The target is phage P2 GpU from Gimesia.

Target sequence: MSAPIVHAGFQFPGIHQELIFGSPEANFQINEVFGLDGITLLDGGVGARQINVQMWLYDSYSTTGQLNTKLRAIKDHILNKGDLIDSQGTFFDDVVFLNFDHIQGPLYDSDIGWWKRIRLNFLELTP

Starting minibinder sequence: SNDDDDDIPASVLNLIFYAAFQLSDGNISLISKIMRMVKKIVKKFGNLSESTIEILAEKAYKIVQ

The two are predicted to dock like this:
């Protein structure tokens, strides 16, 4: 079993794929969102990079209760800052959890149960 | 229940899903088939270890791919 992603002491409650690091254009767009008085927008973004990862949230088919609980916990973690630790144990300092995107679902399969795919969006402030 | 999956603890279902996901690289059709096969065995024999579940999932994967 792969190890979970941990950020700022919060263990994400899903199975995830590898981390994807942002392109120069993506980094510029993230800095505009974060950056956030007119003077610091470009300066504050020069060293920052985006880190993204897709995550699958699973729930048994009896209810969507675990899925909803997992999503609420992730939502409550938005804008926390701290160390990001990936499934390989690699540390990334000074990372903010920006938000997450809904990629697919919730979907149901009679043999699986309920599942949903999301994308976690982090900003590493000092890569 | 009609499907008897309620007899399998959620923690065990999570283990089966994670094993099926890793083997199939997230292919939902393969995950569905693997889970169906492994759940039948888990219902019959109960309380299987994590390592046994991983072996069963691997065998199921080789059958359905």
């Amino acid at each position: 079993m792969s190890a979970p992603i941990v950020h700022a002491g919060f263990q994400f409650p899903g199975i995830h794929q590898e981390l994807i690091f942002g392109s120069p254009e993506a980094n510029f767009q993230i800095n505009e969102v974060f950056g956030l008085d007119g003077i610091t927008l470009l300066d504050g973004g020069v060293g920052a990079r985006q880190i993204n990862v897709q995550m699958w949230l699973y729930d048994s088919y009896s209810t969507t209760g675990q899925l909803n609980t997992k999503l609420r916990a992730i939502k409550d973690h938005i804008l926390n800052k701290g160390d990001l630790i990936d499934s390989q144990g690699t540390f990334f300092d000074d990372v903010v959890f920006l938000n997450f995107d809904h990629i697919q679902g919730p979907l149901y399969d009679s043999d699986i149960g309920w599942w949903k795919r999301i994308r976690l969006n982090f900003l590493e402030l000092t890569p | 229940s009609n499907d008897d999956d309620d007899d399998i603890p959620a923690s065990v279902l999570n283990l089966i899903f994670y094993a099926a996901f890793q083997l199939s690289d997230g292919n939902i059709s393969l995950i569905s088939k693997i889970m169906r096969m492994v759940k039948k065995i888990v219902k019959k024999f109960g309380n299987l270890s994590e390592s046994t579940i991983e072996i069963l999932a691997e065998k199921a994967y080789k059958i359905v791919q």

All structures and binding effects described here are computed, not measured.

## Mutant 1

Asp4→Val/Met35→Ile in the binder is predicted to diminish binding relative to the starting design, the initial baseline. Asp4 only grazes target Tyr61, while Met35 in helix 2 rests against target Ile112. Branched isoleucine may lack methionine's reach, but the mutant cannot be placed reliably on the target.

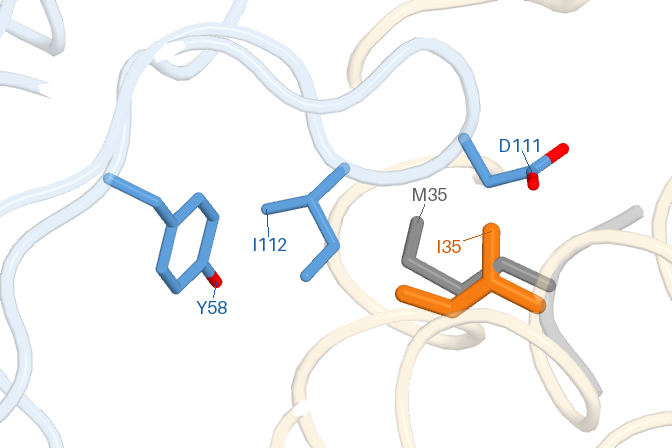
Met35→Ile near target Tyr58, Asp111 and Ile112, with the old side chain in gray, the new one in orange and target residues in blue. These views use one predicted model apiece and draw its polar contacts as dashes; the description keeps to bonds found in a majority of the models.

## Mutant 2

With Phe17→Tyr/Phe21→Lys/Ser32→Val, computed binding goes down. In the baseline, the helix 1 phenylalanines cover target Ile15, Trp56, Tyr58 and Ile112, and Ser32 hydrogen-bonds to target Asp109 and Asp111. The mutant's pose is uncertain, but it plausibly suffers from adding polar groups to a hydrophobic patch while removing a hydroxyl from an acidic one.

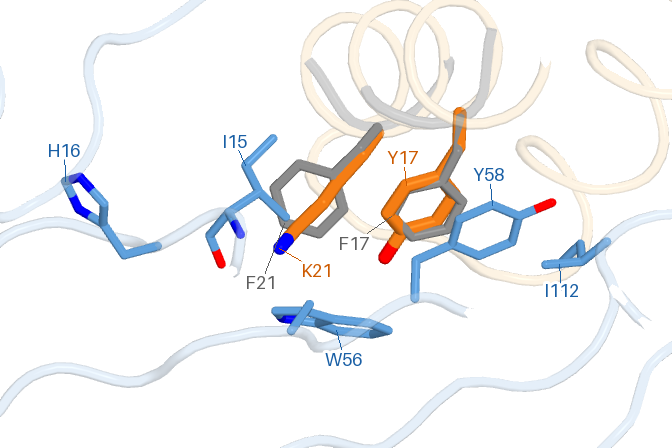
Phe17→Tyr and Phe21→Lys, overlaid on the baseline pose, near target Ile15, Trp56, Tyr58 and Ile112.

## Mutant 3

Phe21→Ile/Ser32→Asp/Arg36→Asn is predicted to diminish binding, and no dependable complex emerges. Isoleucine keeps position 21 hydrophobic. Asp32, however, would face the target carboxylates that accept hydrogen bonds from Ser32, and Asn36 cannot reproduce the Arg36 salt bridge to target Asp111, so charge mismatch is a likely contributor.

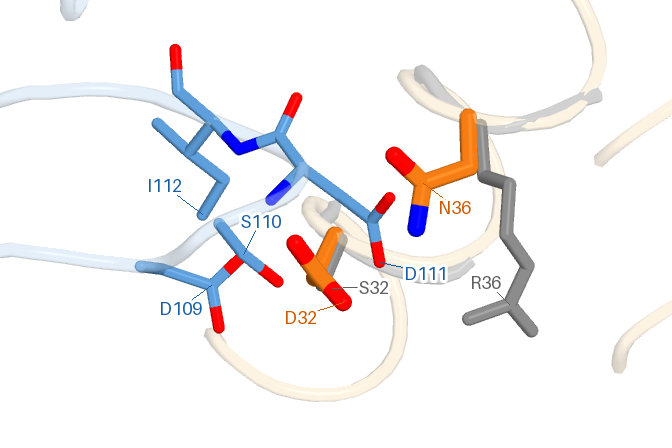
Ser32→Asp and Arg36→Asn, overlaid on the baseline pose, near target Asp109, Asp111 and Ile112.

## Mutant 4

Computed binding falls with Met35→Lys/Lys39→Met. The exchange would put a charge beside target Ile112 and remove the amine that hydrogen-bonds to the backbone of target Asp111. Either could be costly, although the new contacts cannot be resolved.

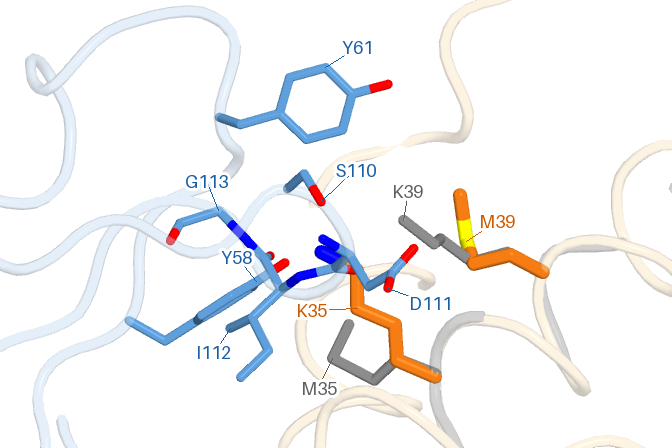
Met35→Lys and Lys39→Met, overlaid on the baseline pose, near target Asp111 and Ile112.

## Mutant 5

For Leu15→Met/Tyr18→Leu, computed binding goes down. Both original helix 1 residues touch target Met1, and Tyr18 also meets target Ile15. The replacements remain hydrophobic, and without a trustworthy pose the loss is unexplained.

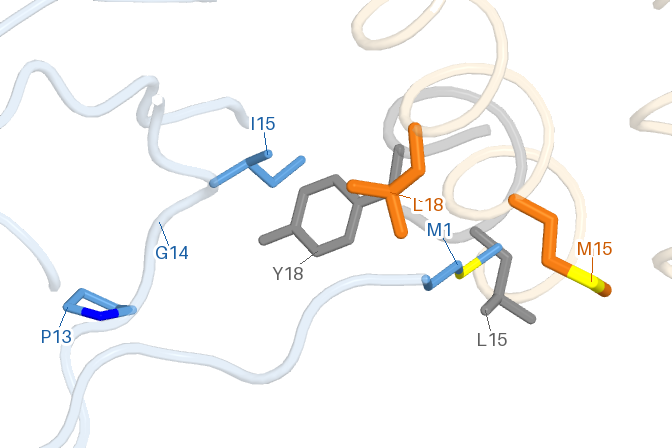
Leu15→Met and Tyr18→Leu near target Met1, Pro13 and Ile15.

## Mutant 6

Asp5→Gln/Ala10→Glu/Asn14→Glu is predicted to boost binding and becomes the baseline. In helix 1, Glu14 keeps the contact with target Tyr58 and adds a salt bridge to target Lys70. Whereas Ala10 only skims target Gln66, Glu10 hydrogen-bonds to it and reaches target Ser60. These gains may outweigh Glu10's proximity to the like-charged target Asp59. In the binder's opening loop, Gln5 still touches target Tyr61 but loses Asp5's backbone hydrogen bond.

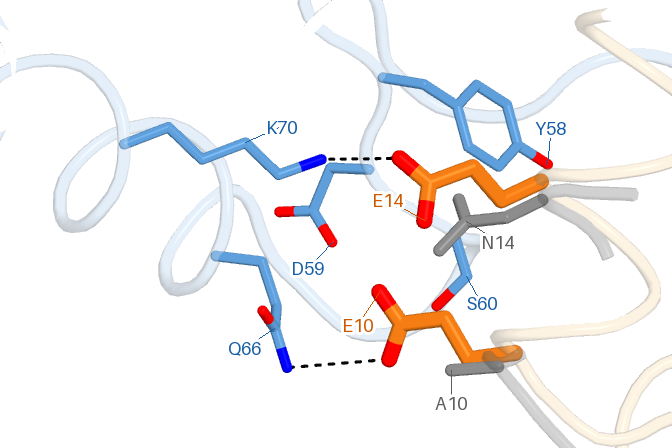
Ala10→Glu and Asn14→Glu near target Tyr58, Asp59, Ser60, Gln66 and Lys70.

## Mutant 7

Computed binding drops sharply with Glu10→Lys/Leu13→Gly/Phe17→Ile, and the binder's placement becomes uncertain. In the baseline, Leu13 lies against target Tyr58, and Phe17 spans target Trp56, Tyr58 and Ile112. Smaller residues probably leave this surface poorly covered, and glycine may destabilize the helix. Any relief of Glu10's repulsion from target Asp59 is not enough to compensate.

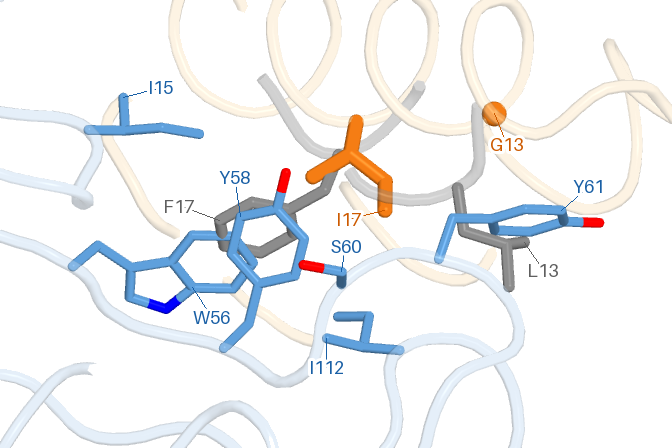
Leu13→Gly and Phe17→Ile near target Trp56, Tyr58 and Ile112.

## Mutant 8

Glu10→Ser/Ile31→Asp/Glu54→Phe is predicted to diminish binding greatly. No reliable pose results, but serine may be too short to reach target Gln66, and Asp31 would replace a hydrophobic contact with target Ile112 by a charge. In helix 3, phenylalanine cannot supply Glu54's side-chain hydrogen bonding to the backbone of target Met1.

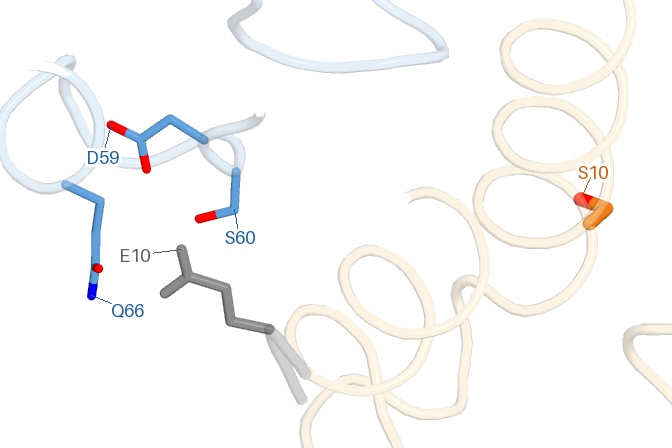
Glu10→Ser, overlaid on the baseline pose, near target Asp59, Ser60 and Gln66.

## Mutant 9

With Met35→Glu/Arg36→Gln/Glu54→Arg, computed binding goes far down. Glu35 would bring negative charge to target Ile112, next to an acidic stretch, while Gln36 forfeits the salt bridge to target Asp111. Arg54 reverses the charge beside target Met1. These explanations are tentative because the complex is poorly defined.

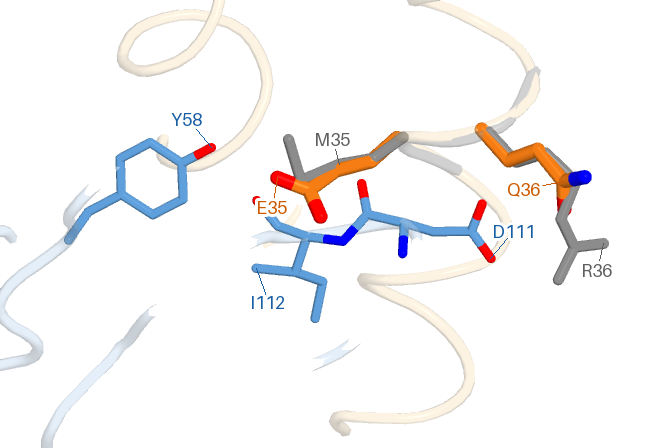
Met35→Glu and Arg36→Gln, overlaid on the baseline pose, near target Tyr58, Asp111 and Ile112.

## Mutant 10

A large fall in computed binding follows Glu14→Ala/Glu50→Leu. Glu14 contacts target Tyr58 and pairs with target Lys70, whereas Glu50 in helix 3 only brushes target Met1. Truncating Glu14 is therefore the more obvious suspect, but the substitutions are not separated and the pose is unresolved.

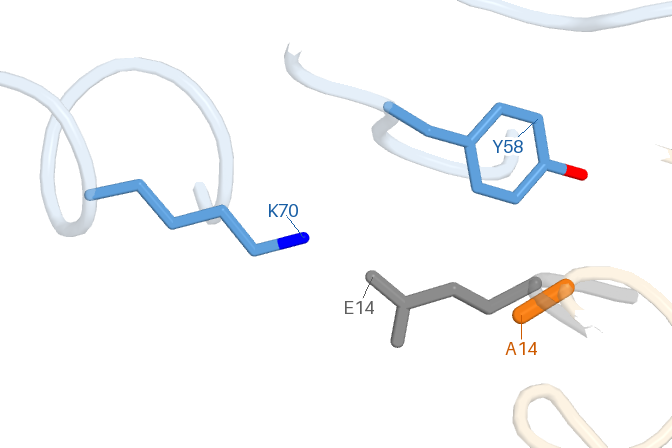
Glu14→Ala near target Tyr58 and Lys70.

## Mutant 11

Gln5→Met/Ala19→Ile is predicted to diminish binding. Gln5's contact with target Tyr61 disappears, as does Ala19's marginal contact with target Met1. Neither replacement engages the target consistently, so the added hydrophobicity seems to gain nothing at these peripheral sites.

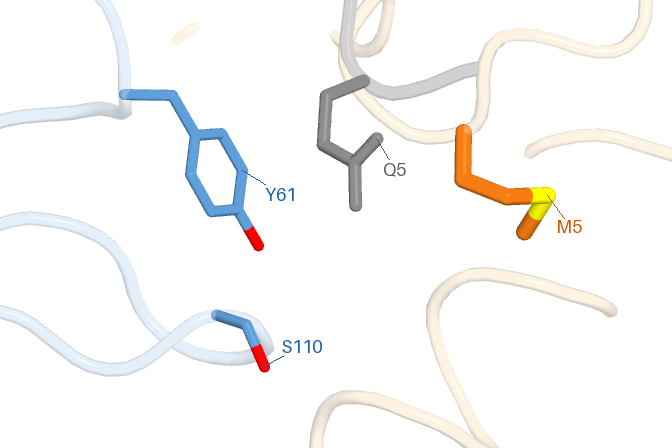
Gln5→Met near target Tyr61 and Ser110.

## Mutant 12

Computed binding goes up with Asp3→Pro/Phe21→Ile, giving a new baseline. Position 3 makes no lasting target contact before or after. Ile21 retains target Gln17 and Trp56 but releases target Ile15. Elsewhere, Phe17 gains target Trp115, Tyr18 hydrogen-bonds to target Ser2, and Glu10 gains target Tyr58 while losing its hydrogen bond to target Gln66. The smaller side chain may let helix 1 settle differently. Its tolerance here suggests that mutant 3 suffered mainly from its helix 2 substitutions.

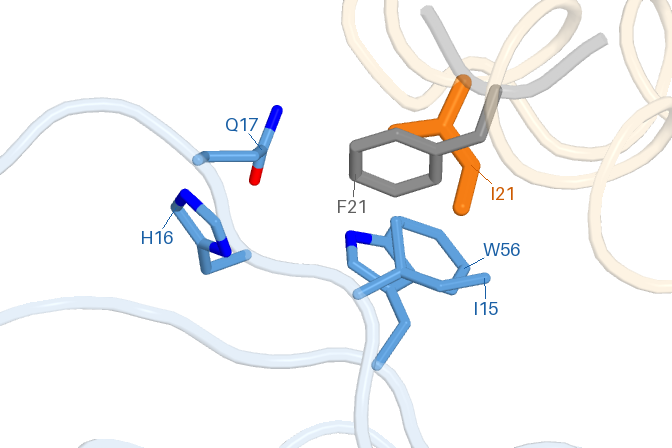
Phe21→Ile near target Ile15, Gln17 and Trp56.

## Mutant 13

Gln5→Ser/Leu13→Ile/Phe17→Tyr is predicted to diminish binding markedly. Tyr17 gains a hydrogen bond to the backbone of target Ile112 but loses target Trp56 and Trp115. Ile13 meets target Tyr61 instead of Tyr58, and Ser5 gives up Gln5's contact with target Ser60. The Glu14 salt bridge and Met35's contact with target Ile112 also vanish. The new hydrogen bonding appears a poor trade for this packing.

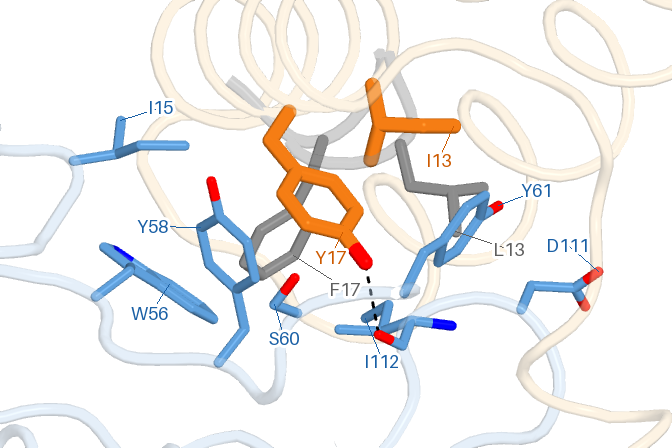
Leu13→Ile and Phe17→Tyr near target Trp56, Tyr58, Tyr61 and Ile112.

## Mutant 14

With Gly26→Ser/Ser32→Thr/Glu50→Asp, computed binding falls steeply. Ser26, in a binder loop, turns faint contacts into a hydrogen bond with target Gln17 and packing against target Trp56. Thr32 keeps the hydrogen bond to target Asp109 but loses that to Asp111 and the contact with Ile112, suggesting little room for its methyl group. The shorter Asp50 loses Glu50's hydrogen bond to the backbone of target Met1. Glu10 and Leu13 also leave target Tyr58, and Glu14's salt bridge breaks.

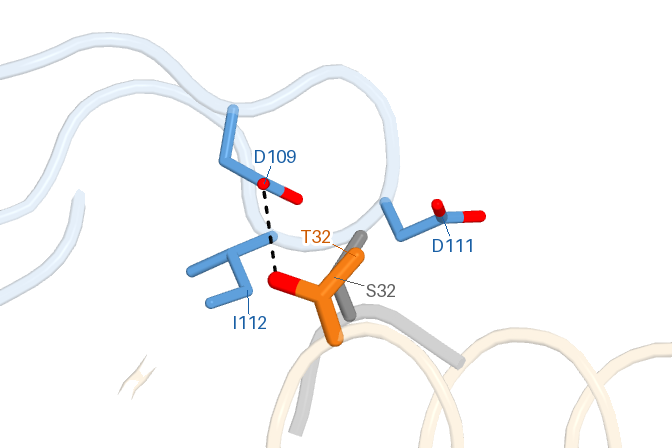
Ser32→Thr near target Asp109, Asp111 and Ile112.

## Mutant 15

Computed binding goes down substantially for Glu14→Asp/Phe17→Leu/Glu50→Arg. Leu17 retains target Ile15 and Tyr58 but no longer reaches Trp56, Ile112 or Trp115. Asp14 hydrogen-bonds to target Tyr58 in place of the salt bridge to target Lys70, and Arg50 scarcely meets target Met1. Reduced reach at positions 14 and 17 plausibly contributes.

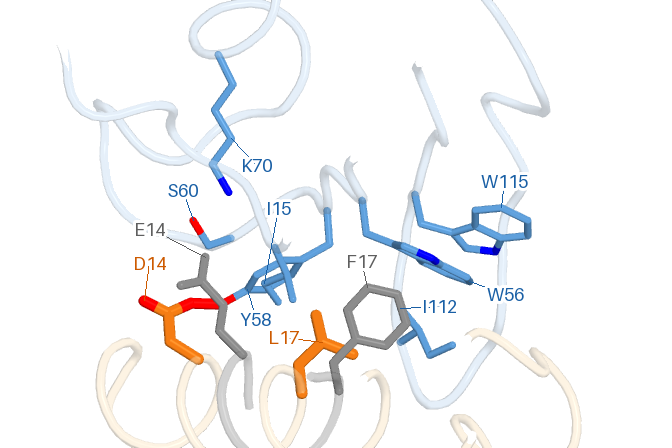
Glu14→Asp and Phe17→Leu near target Trp56, Tyr58, Lys70, Ile112 and Trp115.

## Mutant 16

Tyr18→Ala/Gln22→Asn/Ser24→Thr is predicted to boost binding and is carried forward. Ala18 touches target Met1 and Ile15 but lacks the tyrosine's hydrogen bond to target Ser2. Asn22 loses Gln22's hydrogen bond to the backbone of target His16, and position 24 remains without a persistent partner. Ile21 regains target Ile15 while leaving Gln17. Less bulk may let helix 1 seat better, but the contacts do not clearly explain the gain.

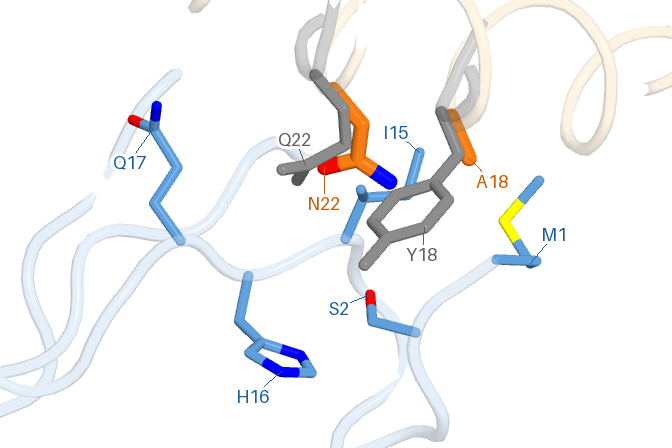
Tyr18→Ala and Gln22→Asn near target Met1, Ser2, Ile15 and His16.

## Final design and target preferences

Mutant 16 is the best design overall, combining its own substitutions with those of mutants 6 and 12. Its interface is confidently modelled, and its computed binding is far above that of the starting design.

Final sequence: SNPDQDDIPESVLELIFAAAINLTDGNISLISKIMRMVKKIVKKFGNLSESTIEILAEKAYKIVQ

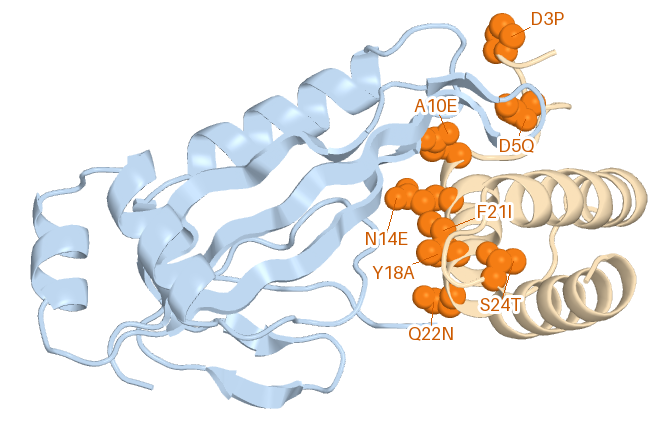
The final complex, with the target in pale blue, the binder in pale orange and side chains that differ from the start as orange spheres.

Because every mutant combines substitutions, preferences at single positions are inferences. The predictions favor hydrophobic coverage of target Ile15, Trp56, Tyr58, Ile112 and Trp115. Binder Phe17 is central, supported by Leu13, Ile21, Ile28, Ile31 and Met35, with Leu15 and a small Ala18 near target Met1.

At the target's Asp109 and Asp111, the predictions favor a small hydroxyl at binder position 32 and long, basic side chains at 36 and 39. Glutamates are favored at binder positions 10 and 14. In the final model, Glu10 hydrogen-bonds to target Ser60 and both contact target Tyr58, although the earlier salt bridge to target Lys70 is absent.

The predictions argue against replacing binder Phe17 with tyrosine or an aliphatic residue, placing charges at positions 21, 31 or 35, branching or acidifying position 32, removing the positive charge at 36 or 39, and shortening Glu14.